The surface that this nanobody covered on the phage XkdN-like protein was mostly helical and strongly polar, with acidic side chains lying among amides, lysines and the occasional leucine. Every structure and outcome described here came from prediction, and none was measured.

The target sequence: MLFEDEKDYIMRMVKEMVRVFFSLMLGKKYVSVELEDKNKYKVSGKPLKELLIMADNGEINEAENVVLSDIDYSNKNEVAAAALFYQYLSEKNDDFLMENNYSKEEVLDGIKQIIEKSGYSDLANIDGIL

The starting nanobody: DVQLVESGGGLVQAGGSLRVSCAASGRTDSILSMGWFRQAPGKEREFVAAISWFSGTTYYADSVKGRFTISRDSAKNTVYLQMNSLKPEDTAVYYCAAAKYRSPRFLGGPENINYWGQGTQVTVSS

Backbone model:
């Protein structure tokens, strides 16, 4: 039986996965990434800020398709931008996501994809401890 | 560029069980979800079940919920559909489907599907 607490747990897991992923990817330094720094991140040839605006306008699947279209997984800036995209989605209302043909479960699926393709498969499977 | 091969179809008595599988090969790194549609003679292809590839989240048509289970083996790029408590109305060609989109686009119908298998016949006799 699924409750709203389990869906909230999904988004908390996404945020934790992003935080740990940045820590691992940037070495031993703990890094806090502020949303106002969005202008310095690009992925698949697009500034992250433009992709977040698309998502705010309800074009969530379209923005995701752009994010995933041409990621250079050897480029830490692009990988960080992709992870920040999913972190941003994790802050959205479930109703907003569902109204735009998306879901909290798809946010989790997306961040796991980015982490796994970046070579951090152990972190991508952390939800298995549930 | 992506090939989907179904297996495991056949003839089964009503109330019985059957398991079908679908192996994906080729350029599978773009696949975000896989699942099953079915088509009975004279009917349109209809959604049965889907699974999000990375999270394992599952979705089912109401007509099969509680009787069918979709699962995946990511090491083999394979999805399975375990069909229990089969009814004559489950008789159809079952098509494996894969999409470059996450669910719930499977629920939107066959037009959202990027790759199809050849289909496997499931026949449920009374």
């Amino acid at each position: 039986m699924l409750f709203e607490d389990e869906k909230d747990y999904i988004m908390r897991m996404v945020k934790e996965m992003v935080r740990v992923f940045f820590s691992l990817m940037l070495g031993k330094k703990y890094v806090s990434v502020e949303l106002e720094d969005k202008n310095k991140y690009k992925v698949s040839g697009k500034p992250l800020k433009e992709l977040l605006i698309m998502a705010d306008n309800g074009e969530i699947n379209e923005a995701e398709n752009v994010v995933l279209s041409d990621i250079d997984y050897s480029n830490k800036n692009e990988v960080a931008a992709a992870a920040l995209f999913y972190q941003y989605l994790s802050e959205k209302n479930d109703d907003f996501l569902m109204e735009n043909n998306y879901s909290k479960e798809e946010v989790l699926d997306g961040i796991k994809q980015i982490i796994e393709k970046s070579g951090y498969s152990d972190l991508a499977n952390i939800d298995g401890i549930l | 560029d992506v090939q989907l091969v179904e297996s495991g179809g056949g003839l089964v008595q009503a109330g019985g069980s059957l398991r079908v599988s679908c192996a994906a090969s080729g350029r599978t790194d773009s696949i975000l979800s896989m699942g099953w549609f079915r088509q009975a003679p004279g009917k349109e292809r209809e959604f049965v079940a889907a699974i999000s590839w990375f999270s394992g989240t599952t979705y089912y048509a109401d007509s099969v919920k509680g009787r069918f289970t979709i699962s995946r083996d990511s090491a083999k790029n394979t999805v399975y559909l375990q069909m229990n408590s089969l009814k004559p109305e489950d008789t159809a060609v079952y098509y494996c489907a894969a999409a470059k989109y996450r669910s719930p686009r499977f629920l939107g119908g066959p037009e959202n599907i990027n790759y199809w298998g050849q289909g496997t016949q499931v026949t449920v006799s009374s």

Residues are numbered sequentially along each chain, without an antibody numbering scheme. At the start, the binder's CDR1 reached target Lys117 through Asp29, CDR2 lay along target Glu105, Asp109, Gln113 and Glu116, and CDR3 met target Glu64, Glu106 and Asp109. Each round mutated the binder and compared the result with the parent sequence, meaning the best design up to that point.

The first round tried Arg102Met in CDR3, and the variant ranked lower. The arginine had formed salt bridges with target Glu64 and Asp109 and hydrogen bonds with target Tyr86 and Gln113. With methionine, the calculation could not place the binder reliably. Methionine is long and flexible but neutral, so it probably could not satisfy this cluster of carboxylates.

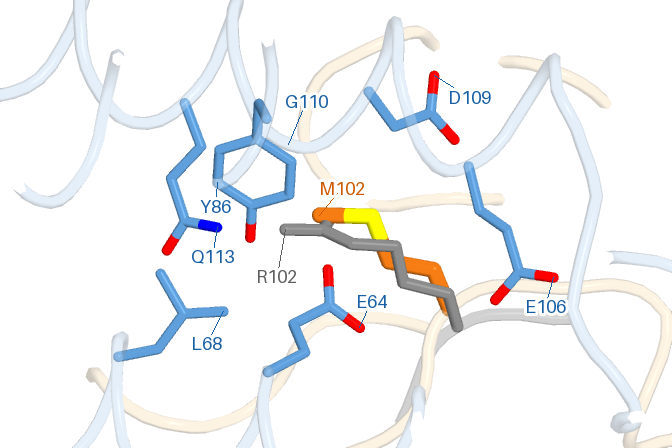
Arg102Met near target Glu64, Tyr86, Glu106, Asp109 and Gln113, with the old side chain in gray, the new one in orange and target residues in blue. These views use one predicted model apiece and draw its polar contacts as dashes; the discussion ignores those that don't recur across predictions.

Trp53Asn, in CDR2, was disfavored by the calculation. The tryptophan had only grazed target Asp109, yet the variant had no dependable binding mode. So light a contact does not explain the loss, though the large ring may have helped to shape its loop. The starting sequence remained the parent.

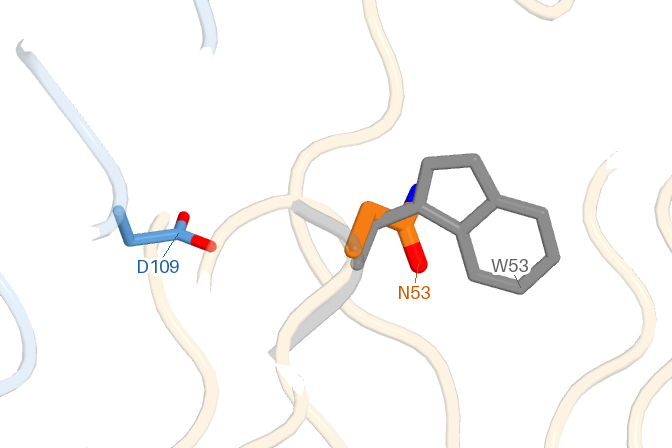
Trp53Asn beside target Asp109, with the variant laid onto the earlier design's pose.

The next round combined Ser52Leu in CDR2 with Arg102Lys in CDR3, and computed binding went up. Ser52 had hardly reached target Asp109, whereas leucine rested against both Glu106 and Asp109. Lysine kept the salt bridges to target Glu64 and Asp109 and exchanged the hydrogen bonds to Tyr86 and Gln113 for one to the backbone of Glu106. Fuller packing with the positive charge preserved is a plausible explanation, but neither mutation can be credited separately. Both entered the parent sequence.

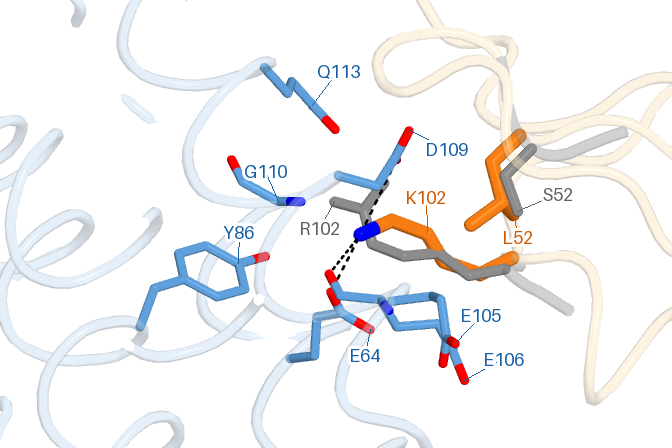
Ser52Leu and Arg102Lys among target Glu64, Tyr86, Glu106, Asp109 and Gln113.

With Tyr101Gln in CDR3, the ranking was about the same. The tyrosine had leaned on target Asn65, and glutamine only brushed it. That packing apparently contributed little, and the parent kept its tyrosine.

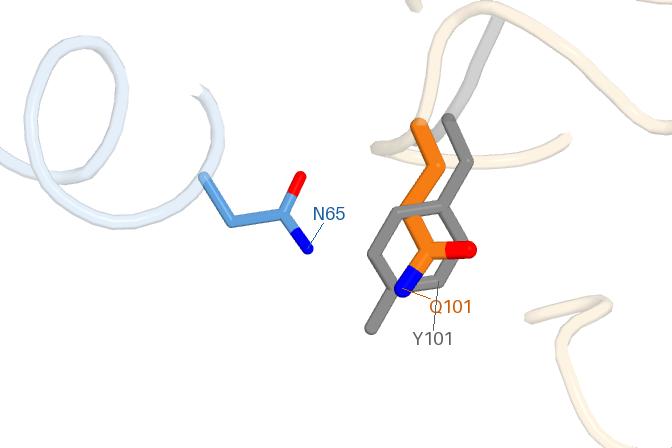
Tyr101Gln next to target Asn65.

Leu52Asn and Phe54Leu, made together in CDR2, were predicted to bind far worse. Leu52 had lain against target Glu106 and Asp109, while Phe54 had covered Gln113 and Glu116 and made a backbone hydrogen bond to Asp109. No trustworthy pose emerged for the double mutant. One position had become polar and the other had lost its ring, and this round alone could not divide the blame. Both mutations were dropped.

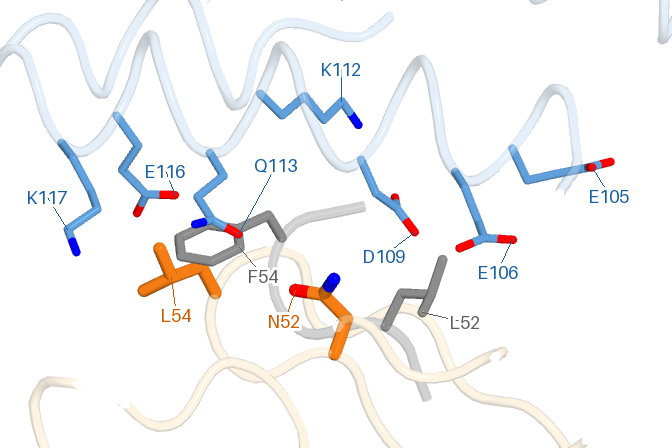
Leu52Asn and Phe54Leu facing target Glu106, Asp109, Gln113 and Glu116.

Phe54Ile by itself ranked far lower. The phenylalanine's contacts with target Asp109, Gln113 and Glu116 gave way to an uncertain placement of the whole binder. Isoleucine is also hydrophobic, so shape was the likely problem. A flat ring can spread over the carbon stems of long polar side chains in a way that a short, branched group cannot.

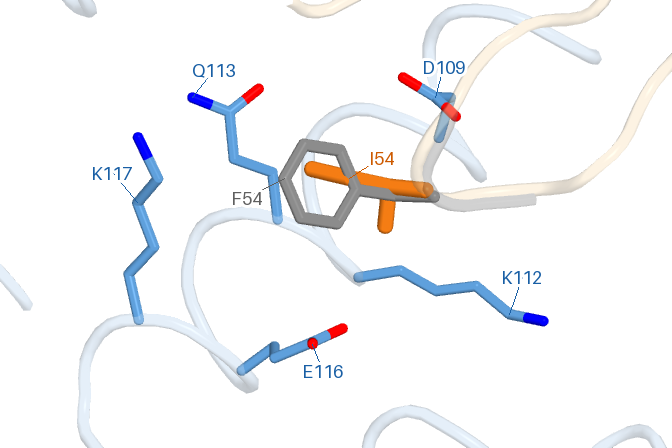
Phe54Ile near target Asp109, Lys112, Gln113, Glu116 and Lys117, with the variant laid onto the earlier design's pose.

Leu32Val, in CDR1, outperformed the parent in silico. Leucine had lightly touched target Leu68 and Gln113, and valine was just as marginal against Asp109 and Gln113. Meanwhile, binder Lys102 lost its packing against target Asp109. These contacts offer no clear reason for a gain, although a smaller residue may have let the loops settle more comfortably. Val32 was carried forward.

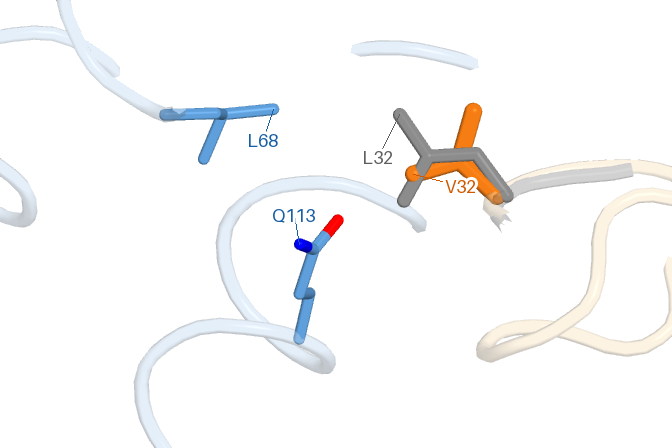
Leu32Val near target Leu68 and Gln113.

Thr57Val in CDR2 left computed binding essentially level. Valine has nearly the shape of threonine, with a methyl group in place of the hydroxyl, and both sat against target Glu105. Binder Lys102 also picked up a backbone hydrogen bond to target Asn65, with no evident benefit. The threonine hydroxyl seemed dispensable, but the parent sequence stayed as it was.

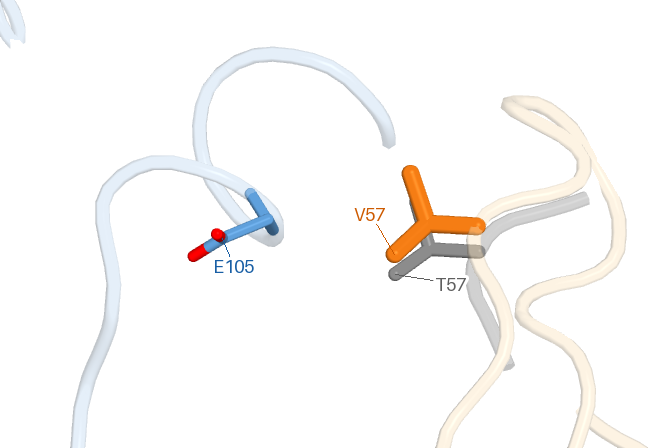
Thr57Val against target Glu105.

Ser103Arg, in CDR3, was predicted to bind worse. The serine had made a backbone hydrogen bond to target Glu106, whereas arginine only skimmed Asn61 and Glu106. An extra positive charge might look attractive near so many acids, but this one found no salt bridge, and its bulk may have disturbed the loop. It was not kept.

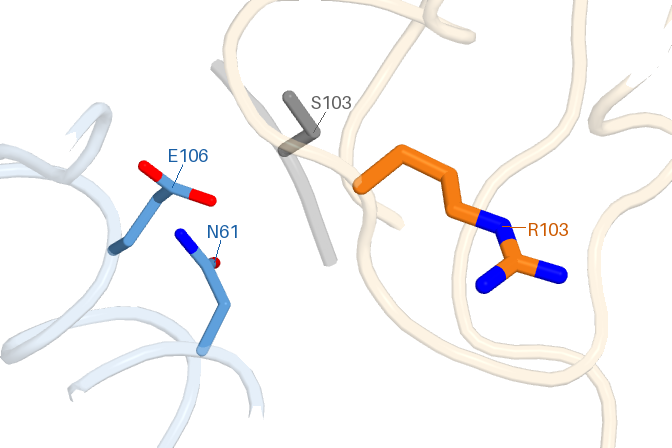
Ser103Arg near target Asn61 and Glu106.

Phe54Leu was then made alone, and computed binding went down sharply. In this parent, the phenylalanine lay across target Asp109, Lys112, Gln113 and Glu116, and with leucine the complex could not be modelled convincingly. This mutation could therefore have sufficed for the earlier double mutant's fall, leaving the effect of Leu52Asn unknown. Together with the isoleucine result, it suggested that the site needed the breadth of the ring.

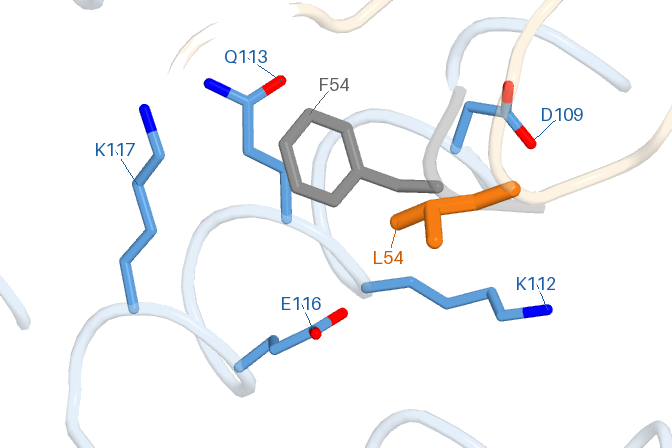
Phe54Leu facing target Asp109, Lys112, Gln113, Glu116 and Lys117.

The calculation favored Leu107Ile in CDR3. Neither residue made a persistent contact with the target, so the interface does not account for the result. Moving the branch point closer to the backbone may have changed how CDR3 was supported, but that is conjecture. Ile107 joined the parent sequence.

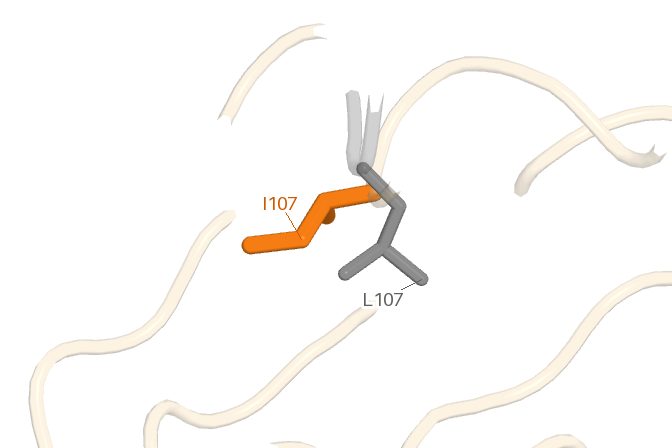
Leu107Ile, with no target residue close enough to be drawn.

Ser55Gly, in CDR2, underperformed by a wide margin in silico. Serine had nestled against target Leu108 and Asp109, hydrogen bonding to Asp109 through both its backbone and its side chain. Glycine retained only the backbone bond. Binder Lys102 also lost its packing on target Leu68 and its hydrogen bond to Gln113. A hydroxyl is a good partner for a carboxylate, and removing it, while making the loop more flexible, probably loosened the wider interface. Ser55 stayed.

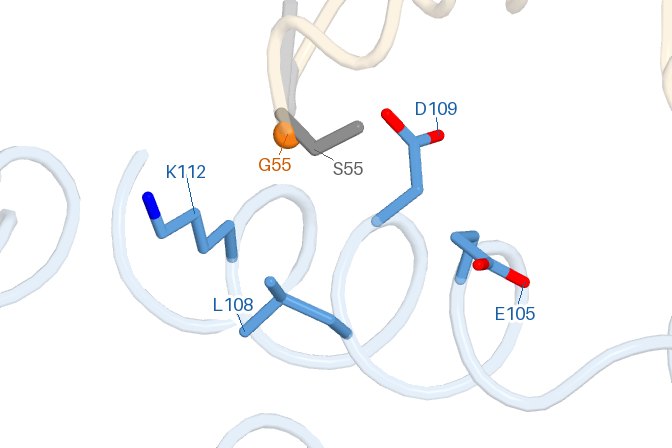
Ser55Gly near target Glu105, Leu108, Asp109 and Lys112.

Ser103Gly, in CDR3, ranked higher. In this parent the serine made only glancing contact with target Asn61 and Glu106, and glycine did the same, so no new contact explains the gain. Given the earlier arginine result, the position may have benefited from minimal bulk or from the backbone angles that glycine allows. The mutation was adopted.

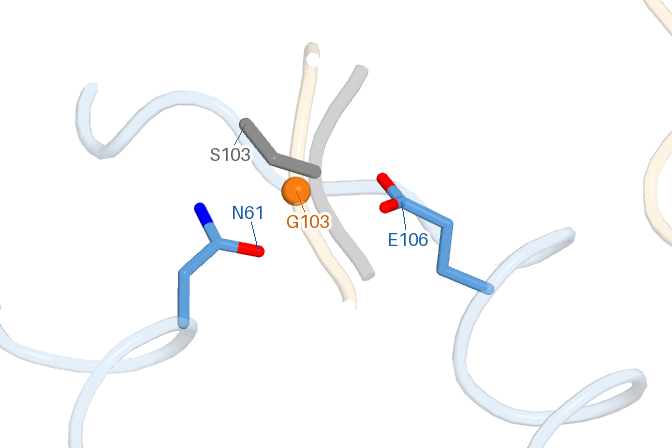
Ser103Gly near target Asn61 and Glu106.

For Lys102Phe in CDR3, predicted binding was far worse. By this stage the lysine lay against target Glu64 and Leu68, with a salt bridge to Asp109, a hydrogen bond to Gln113 and a backbone hydrogen bond to Asn65. Phenylalanine kept only the packing on Glu64. As with methionine, a neutral, hydrophobic side chain appeared unable to replace a positive charge here, and the lysine was retained.

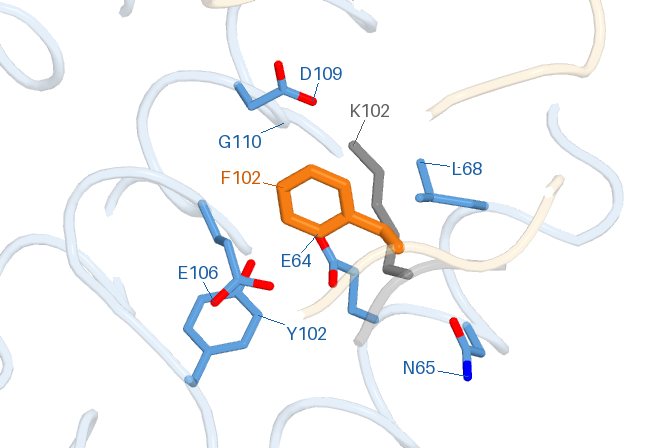
Lys102Phe among target Glu64, Asn65, Leu68, Glu106 and Asp109.

Pro104Lys, also in CDR3, was disfavored. Proline had lain at the fringe of target Asn61 and Asn101, and the new lysine packed against target Tyr102. Binder Leu52 and Lys102 gained contact with target Glu106, and Lys102 gained a salt bridge to Glu64. However, binder Phe54 lost target Lys117, and Lys102 lost its packing on Leu68 and its backbone bond to Asn65. Removing the rigid proline may have shifted the binder into a poorer fit despite the added contacts, and the mutation was discarded.

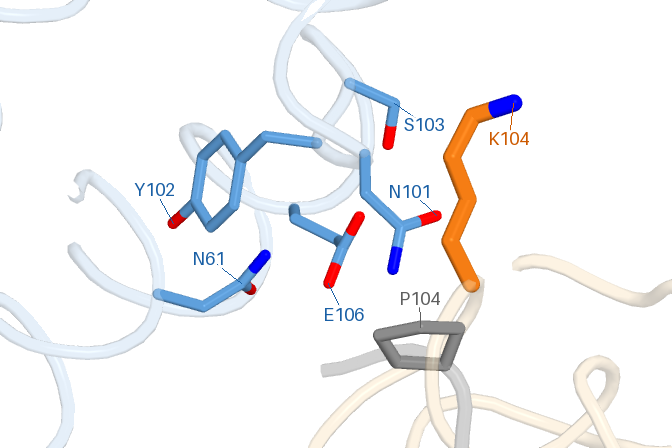
Pro104Lys near target Asn61, Asn101, Tyr102 and Glu106.

The best design overall carried Leu32Val, Ser52Leu, Arg102Lys, Ser103Gly and Leu107Ile. It ranked far higher than the starting nanobody, and its interface was predicted with confidence.

Its sequence: DVQLVESGGGLVQAGGSLRVSCAASGRTDSIVSMGWFRQAPGKEREFVAAILWFSGTTYYADSVKGRFTISRDSAKNTVYLQMNSLKPEDTAVYYCAAAKYKGPRFIGGPENINYWGQGTQVTVSS

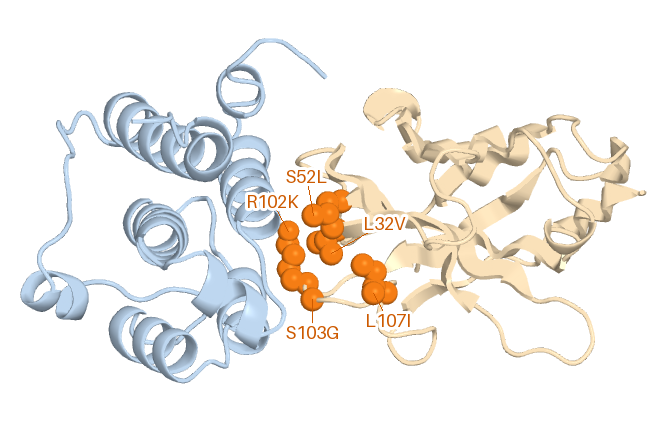
The whole final complex, with the target in pale blue, the binder in pale orange and the side chains that differ from the start as orange spheres.

On this target, the predictions favored a binder organized around target Asp109, which was met by binder Leu52, Phe54, Ser55 and Lys102. They favored a positively charged side chain at binder position 102, reaching Asp109 from beside target Glu64 and Leu68. Position 54 was best served by an aromatic ring lying over target Lys112, Gln113, Glu116 and Lys117, and position 55 by a small hydroxyl group bonded to Asp109. Leucine at 52 added packing, though its benefit was seen only together with Lys102.

Around that core, the calculation preferred valine at binder position 32, glycine at 103 and isoleucine at 107, along with the original Trp53 and Pro104, although none made much direct contact. Positions 57 and 101 tolerated the substitutions tried. The changes it disfavored were a neutral hydrophobic residue at 102, an aliphatic replacement for Phe54, loss of the Ser55 side chain, asparagine at 53, and long basic residues at 103 or 104, even on so acidic a surface.